# Tuning a nanobody against a SnoaL-like protein

An isoleucine sits on a helix of the SnoaL-like protein from *Kangsaoukella pontilimi*, with an acidic glutamate one turn before it and a basic arginine one turn after. This mix of greasy and charged side chains, together with nearby helices and loops, is the target for a 120-residue nanobody.

Target sequence: MPLFFQRLAENHLAGDLNAVLACYAHPLVVYEPTGILIHKTPEDSARRLAERLISLRSGGAVAVKTRLEKTGPVLNKRQPYDVTKTYLDDRHSPVGESRLRYFCRSDTDQIRVELIEILQSFRMDIYPTASVASH

Starting nanobody: QVQLQESGGGLVQPGGSLRLSCAASGLTSSLYAMSWYRQAPGKERELVATTLSNSDYTQYADSVKGRFTISRDNAKNTVSLQMNSLKPEDTAVYYCNLLPLLSRRGEDYWGQGTQVTVSS

This is the structural model for those sequences.
């Protein structure tokens, strides 16, 4: 599972949205701080992934590291995974971070994300410079 | 075989305006990002502005916010950069970039660049 989320995040940042979408089941429900979004089709998800990608690249992100913080119990054939993404610039300095809970199907041989909860939206202001982030 | 053609560069006095244009041909996808980058002599290439083909989302470098405006014409697969209140530090080669967002490889495409020179 750690490799799955690392690969998912890397494919997103590289702009390979088809690789990301291949891991999503639709309709996909996304819980954001502003409300609940339903991505009825892969195109709905692609649009949102593209918006986040532009924001990441504008912030200087060229690499990402993921950390699997927590794995929850299987409920209703879904298992939650809490993942922290740390984004790095070309000097390997942190430029932003997000934290998500992925609900993956537990009853298939293919890992499929069915629901996403945004635990902490991407925040570039945590790392305005590497020196500030180190305090 | 995506091909990008930039136009609109030139020499302008400080405080002046220019409009860059970039036309894409050979594009088969309706979802892509088009961006302007610039590179001044001795400096790294930097992002100036980005827009998506299918939303109102835009992003600007802090140094150009309020002075530059990116716009697109999806029927012609063209993006433009209106550059107002130009400063000598805006002097650079400006490059059009296109990233197809539903391609297999995630490779982006680059134009050959157009020179913008802001000088008294």
């Amino acid at each position: 599972m750690p490799l799955f989320f690392q690969r998912l995040a890397e494919n997103h940042l590289a702009g390979d949205l088809n690789a990301v979408l291949a891991c999503y089941a639709h309709p996909l429900v996304v819980y954001e701080p502003t409300g609940i979004l339903i991505h009825k089709t892969p195109e709905d998800s692609a649009r949102r992934l593209a918006e986040r990608l532009i924001s990441l690249r504008s912030g200087g992100a060229v690499a990402v590291k993921t950390r699997l913080e927590k794995t929850g119990p299987v409920l209703n054939k879904r298992q939650p995974y809490d993942v922290t993404k740390t984004y790095l610039d070309d000097r390997h300095s942190p430029v932003g971070e997000s934290r998500l809970r992925y609900f993956c199907r537990s009853d298939t041989d293919q890992i499929r994300v069915e629901l996403i909860e945004i635990l902490q939206s991407f925040r570039m202001d945590i790392y305005p410079t590497a020196s500030v982030a180190s305090h | 075989q995506v091909q990008l053609q930039e136009s609109g560069g030139g020499l302008v006095q400080p405080g002046g305006s220019l409009r860059l244009s970039c036309a894409a041909s050979g594009l088969t996808s309706s979802l892509y990002a088009m961006s302007w980058y610039r590179q001044a002599p001795g400096k790294e290439r930097e992002l100036v502005a980005t827009t998506l083909s299918n939303s109102d989302y835009t992003q600007y470098a802090d140094s150009v916010k309020g002075r530059f405006t990116i716009s697109r014409d999806n029927a012609k697969n063209t993006v433009s950069l209106q550059m107002n209140s130009l400063k000598p530090e805006d002097t650079a080669v400006y490059y059009c970039n296109l990233l197809p967002l539903l391609s297999r490889r995630g490779e982006d495409y680059w134009g050959q660049g157009t020179q913008v020179t802001v000088s008294s």

All structures and binding effects here are computed, and none has been checked by experiment. Residues are numbered sequentially along each chain, with no antibody numbering scheme. Each round makes one mutation in the running best, initially the starting nanobody, which the model cannot place on the target with confidence.

## Round 1: Y57R

Y57R, in the nanobody's CDR2, lowers predicted affinity. An aromatic ring gives way to a flexible, positively charged chain. Neither version has a dependable pose, so the loss cannot be traced to a contact.

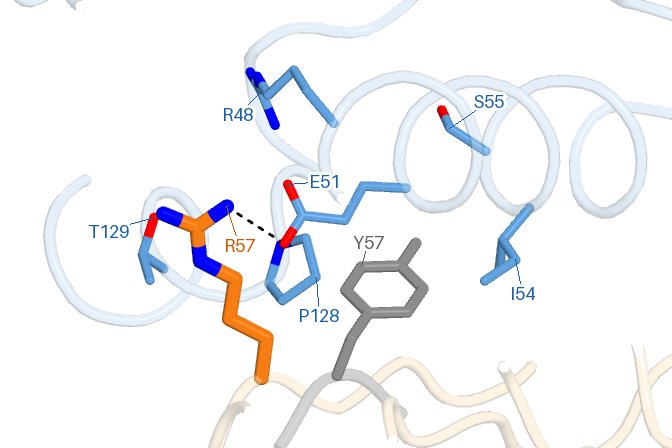
Y57R with target Glu51, Ile54 and Ser55, showing the old side chain in gray, the new one in orange and target residues in blue. In every panel, a dashed line is a polar contact in that particular model; the text goes by what most predictions agree on, which may be fewer bonds.

## Round 2: L99Y

With L99Y in CDR3, predicted affinity is lower. Tyrosine is bulkier than leucine and adds a hydroxyl, but the binding geometry is too uncertain to say whether either matters.

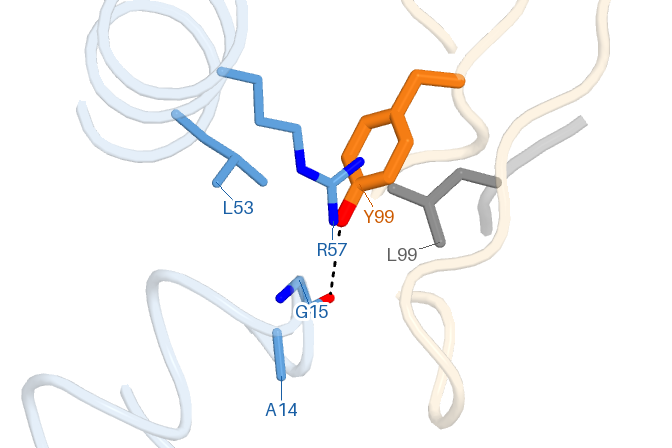
L99Y with target Ala14, Leu53 and Arg57.

## Round 3: L52A

Predicted affinity falls with L52A. Trimming this CDR2 leucine to a methyl group removes hydrophobic surface, a plausible cost, though there are no reliable contacts to confirm it.

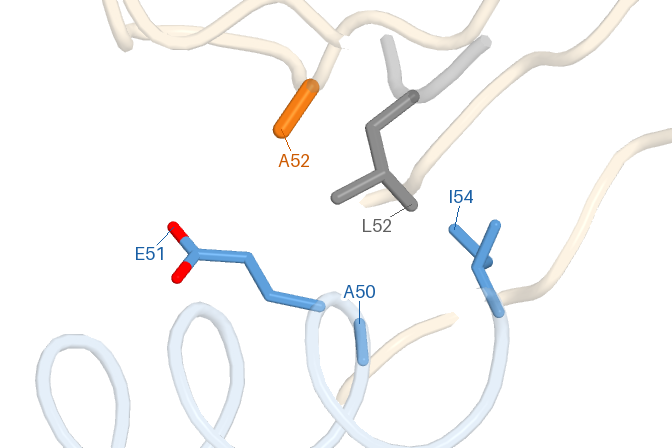
L52A with target Ala50, Glu51 and Ile54.

## Round 4: G106Y

G106Y gives lower predicted affinity. It puts a large ring where CDR3 had a flexible glycine, and the nanobody's placement remains unresolved.

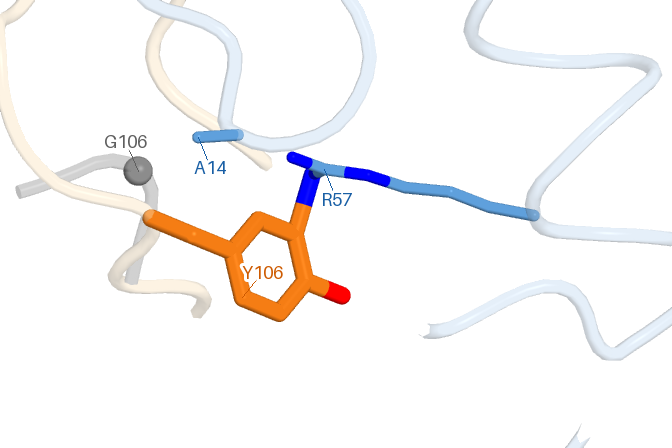
G106Y with target Ala14 and Arg57, the old binder laid onto the new pose.

## Round 5: N54E

For N54E, the prediction is lower affinity. A neutral CDR2 amide becomes a longer, negatively charged side chain, with no trustworthy pose to show what it meets.

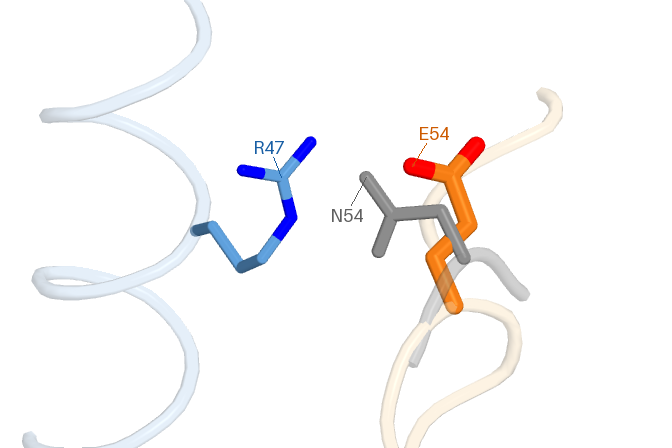
N54E with target Arg47.

## Round 6: L101I

L101I reduces predicted affinity. The CDR3 side chain stays hydrophobic but now branches closer to the backbone. Shape may matter here, although the models cannot show how.

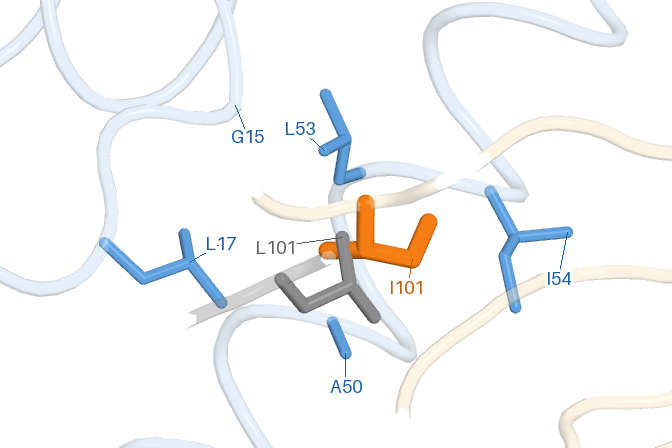
L101I with target Leu17, Ala50 and Leu53.

## Round 7: R104K

R104K leaves predicted affinity about the same. CDR3 keeps its positive charge, the pose stays uncertain, and the mutation is not carried forward.

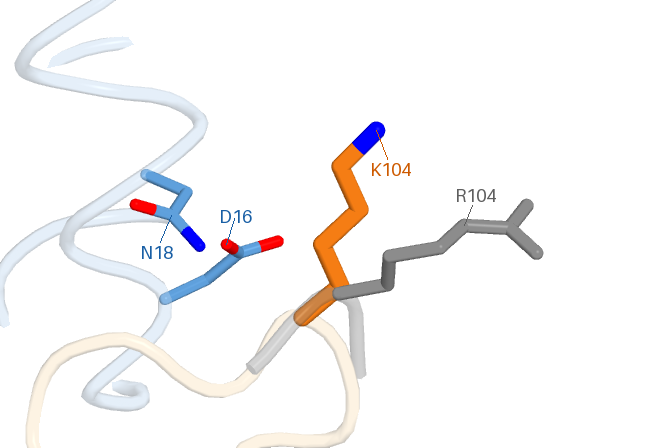
R104K with target Asp16 and Asn18.

## Round 8: Y57N

Predicted affinity is lower with Y57N. Like arginine, asparagine replaces the CDR2 ring with something more polar. That hints at a need for nonpolar surface, but no settled pose backs it up.

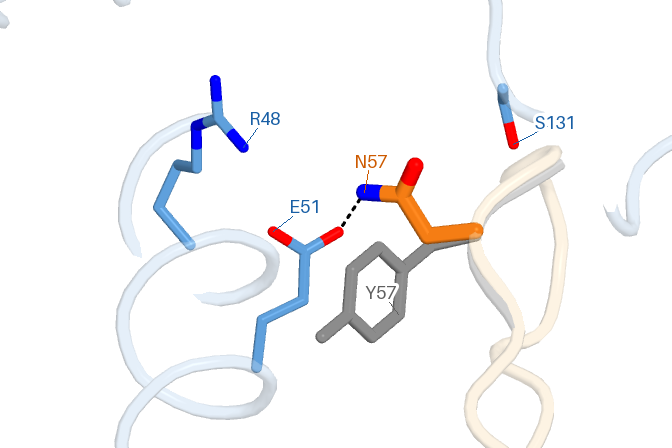
Y57N with target Arg48, Glu51 and Ser131, the old binder laid onto the new pose.

## Round 9: L101Y

L101Y lowers predicted affinity. Both a ring and a differently branched chain have now fared worse than this CDR3 leucine, for reasons the uncertain poses leave open. The starting nanobody is still the running best.

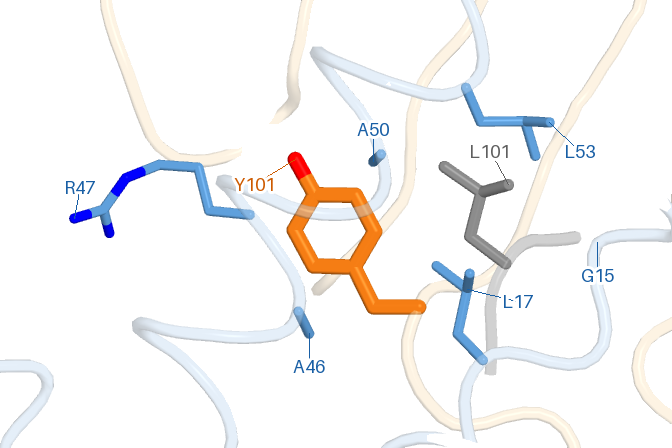
L101Y with target Leu17, Ala46, Ala50 and Leu53.

## Round 10: A33I

With A33I in CDR1, predicted affinity is much higher. The nanobody now has a well-defined pose, in which its Ile33 rests against target Leu53 and Ile54.

Alanine offers only a methyl group, whereas isoleucine can reach and cover these greasy helix residues. Burying them probably supplies the anchor that was missing. A33I joins the running best.

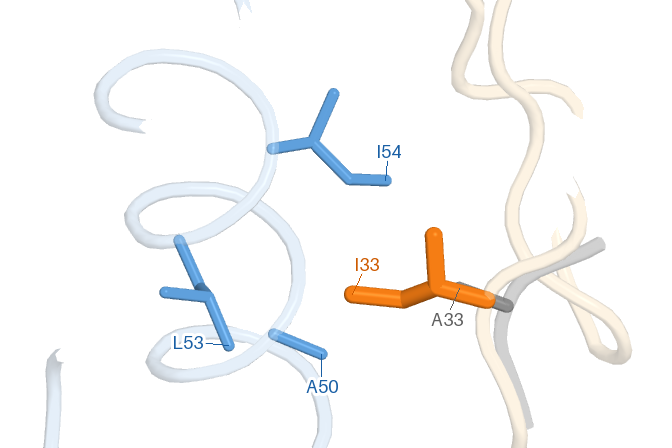
A33I with target Ala50, Leu53 and Ile54.

## Round 11: L31F

L31F raises predicted affinity. In CDR1, Leu31 touches target Ala46, while Phe31 spans both Ala46 and Ala50, a helical turn apart.

Alanines leave a low, nonpolar stretch on a helix, and a flat ring seems well suited to lying across it. The design gains even though nanobody Leu101 loses its own contact with Ala50. L31F is carried forward alongside A33I.

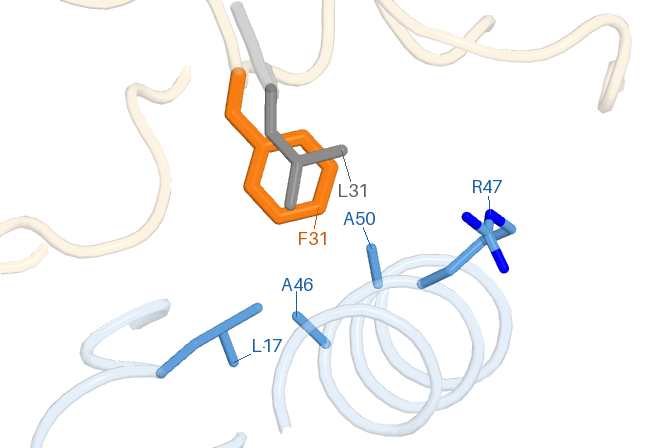
L31F with target Ala46, Arg47 and Ala50.

## Round 12: Y57I

Predicted affinity is essentially unchanged by Y57I. The nanobody's Tyr57 lies against target Glu51 and Ile54 and hydrogen-bonds to Ser55. Isoleucine keeps the packing but gives up the bond, and nanobody Thr50 loses touch with target Ile54.

Nonpolar bulk therefore appears to matter more here than the hydrogen bond. With nothing gained, tyrosine stays.

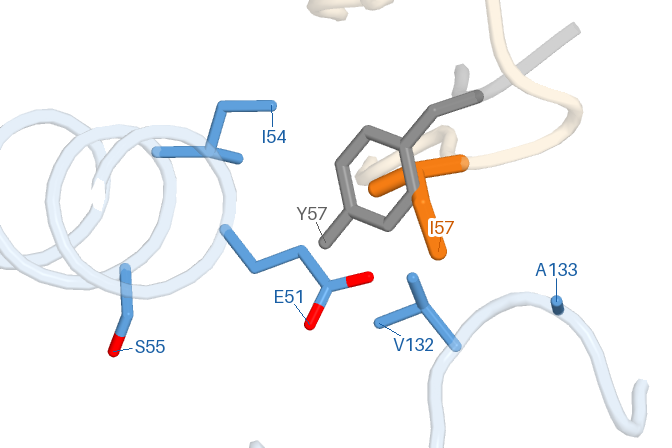
Y57I with target Glu51, Ile54 and Ser55.

## Round 13: Y57D

Y57D makes predicted affinity much lower. The tyrosine's packing and hydrogen bond disappear, and the new aspartate puts a negative charge close to target Glu51. Nanobody Gln59 also loses a hydrogen bond to target Ser58.

Charge repulsion probably compounds the loss of cover over target Ile54. Repulsion is unlikely to be the whole story, since arginine and asparagine also did poorly here in the starting design.

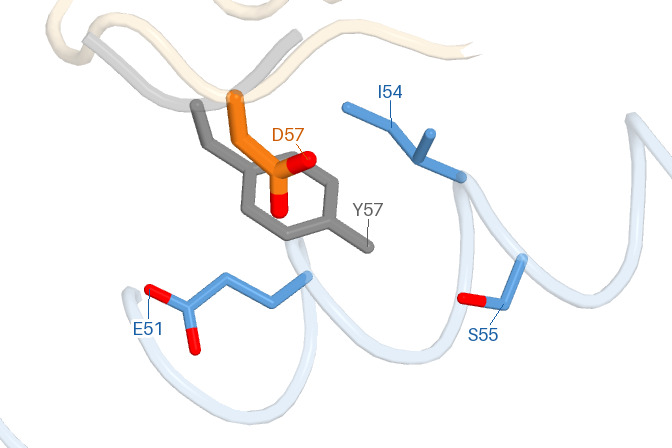
Y57D with target Glu51, Ile54 and Ser55.

## Round 14: L99V

Lower predicted affinity follows L99V. In CDR3, Leu99 leans on target Arg57, which the shorter valine only grazes. Nanobody Asn97 loses its hydrogen bond to that arginine too, apparently outweighing any relief as framework Glu44 ceases to crowd the like-charged target Asp90.

Arginine has a hydrocarbon stem beneath its charged tip, and leucine may be the right size to support it. Valine falls short, and the larger tyrosine was no help earlier.

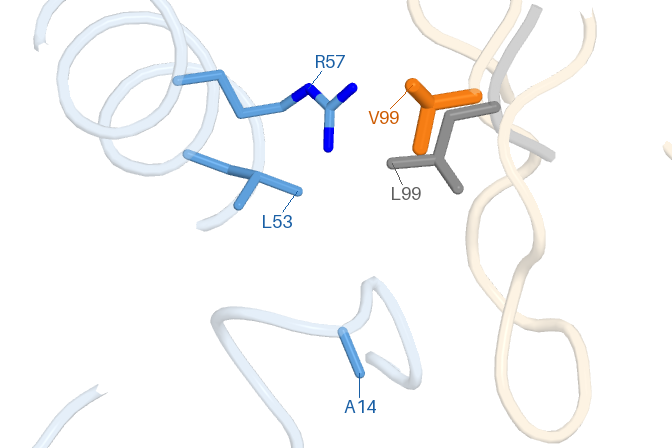
L99V with target Ala14, Leu53 and Arg57.

## Round 15: L52N

Predicted affinity drops sharply with L52N. The nanobody's Leu52 nestles against target Ala50 and Ile54, and with asparagine in its place the model can no longer settle on a pose.

Asparagine is close to leucine in size, but its amide needs hydrogen-bond partners that these side chains cannot offer. Together with L52A, this suggests the position needs both bulk and hydrophobicity.

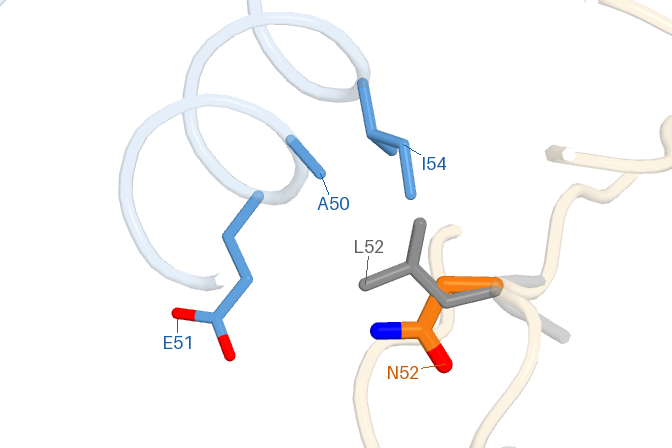
L52N with target Ala50, Glu51 and Ile54, the variant laid onto the earlier design's pose.

## Round 16: G106P

For G106P, predicted affinity is higher. In CDR3, Gly106 just brushes target Ala14, whereas Pro106 sits against the loop residues Gly15 and Asp16. Nanobody Leu102 also gains a contact with target Ala46.

Proline offers a compact surface and restricts the backbone, which may hold CDR3 in a useful shape. Added bulk alone seems insufficient, given that tyrosine did worse in the starting design. G106P joins the running best.

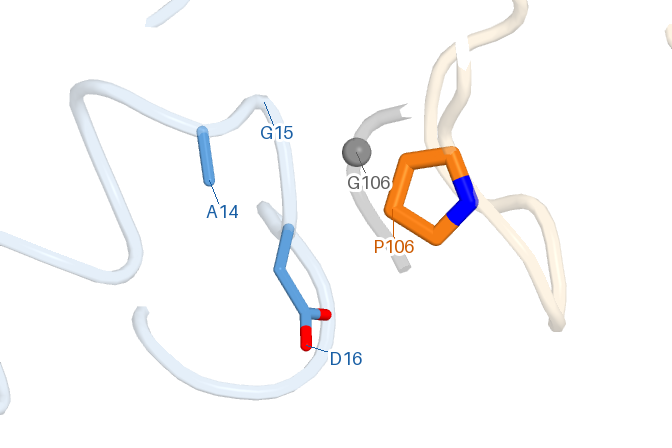
G106P with target Ala14, Gly15 and Asp16.

## Round 17: F31M

F31M makes little difference to predicted affinity. The nanobody's Met31 keeps the contact with target Ala46 but trades Ala50 for Arg47. Meanwhile, nanobody Leu101 regains Ala50 and Leu52 slips off target Ile54.

These shifts seem to cancel, suggesting that a long, flexible hydrophobic chain can stand in for the ring. Phenylalanine is retained.

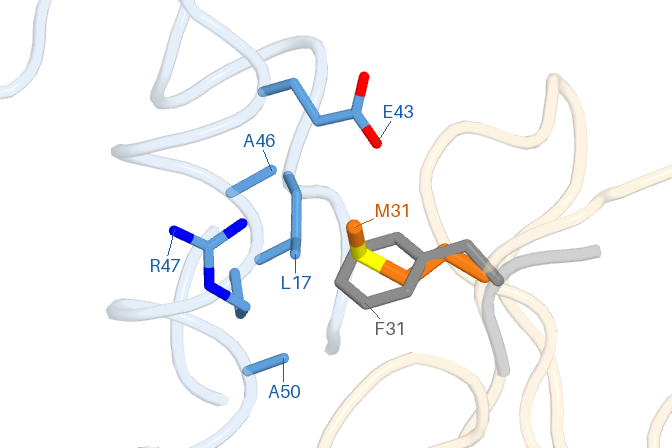
F31M with target Ala46, Arg47 and Ala50.

## Round 18: Y57F

With Y57F, predicted affinity holds about level. Both rings lie against target Glu51 and Ile54, and in the current running best the tyrosine no longer bonds to Ser55. As with Y57I, the hydroxyl looks dispensable. The running best keeps Tyr57.

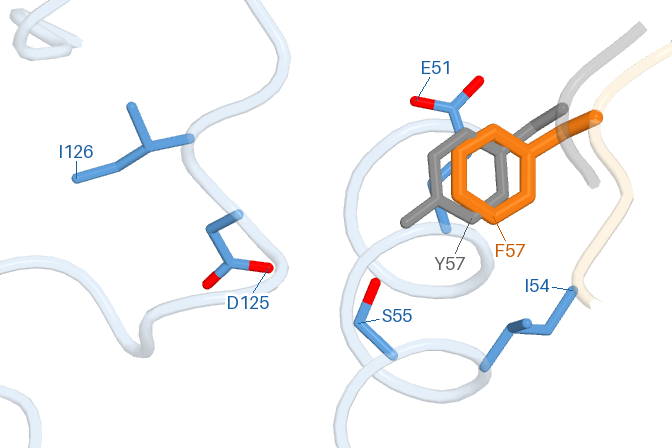
Y57F with target Glu51, Ile54 and Ser55.

## The resulting design

The best design overall is L31F/A33I/G106P. It has a confidently modeled interface and much higher predicted affinity than the starting nanobody.

Final sequence: QVQLQESGGGLVQPGGSLRLSCAASGLTSSFYIMSWYRQAPGKERELVATTLSNSDYTQYADSVKGRFTISRDNAKNTVSLQMNSLKPEDTAVYYCNLLPLLSRRPEDYWGQGTQVTVSS

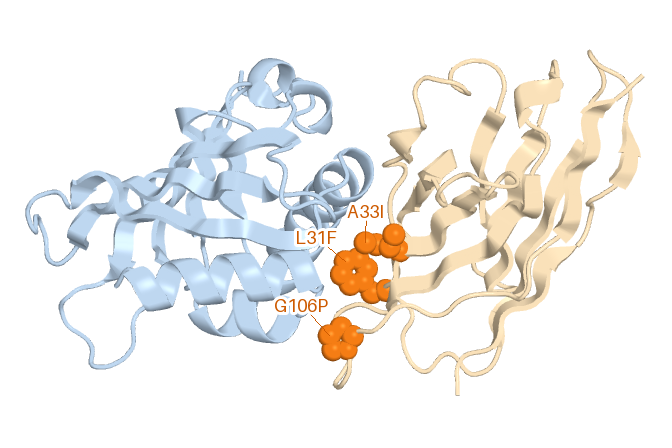
The whole final complex, with the target in pale blue, the binder in pale orange and side chains that differ from the start as orange spheres.

## What this target wants from a binder

The predictions favor hydrophobic cover along the target helix from Ala46 to Ile54. Nanobody Ile33 meets Leu53 and Ile54, and Thr50, Leu52, Tyr57 and Gln59 also gather around target Ile54. The preferred side chains are isoleucine at nanobody position 33, leucine at 52, and phenylalanine or methionine at 31. Tyrosine, phenylalanine and isoleucine serve about equally at 57.

In CDR3, the models favor leucine at 99 and 101 and proline at 106, against target Gly15 and Asp16. Nanobody Leu101 and Leu102 cover target Leu17, and the backbone of Leu102 hydrogen-bonds to target Asn18.

Polar contacts complete the modeled interface, though no mutation tests them directly. Target Arg57 takes a hydrogen bond from nanobody Asn97 and a salt bridge from Asp108. Framework Glu44 pairs with target Arg91, at the price of sitting near Asp90.

The predictions argue against small or polar residues at nanobody position 52, valine or tyrosine at 99, isoleucine or tyrosine at 101, and tyrosine at 106. At 57 they disfavor strongly polar side chains, especially a negative charge beside target Glu51.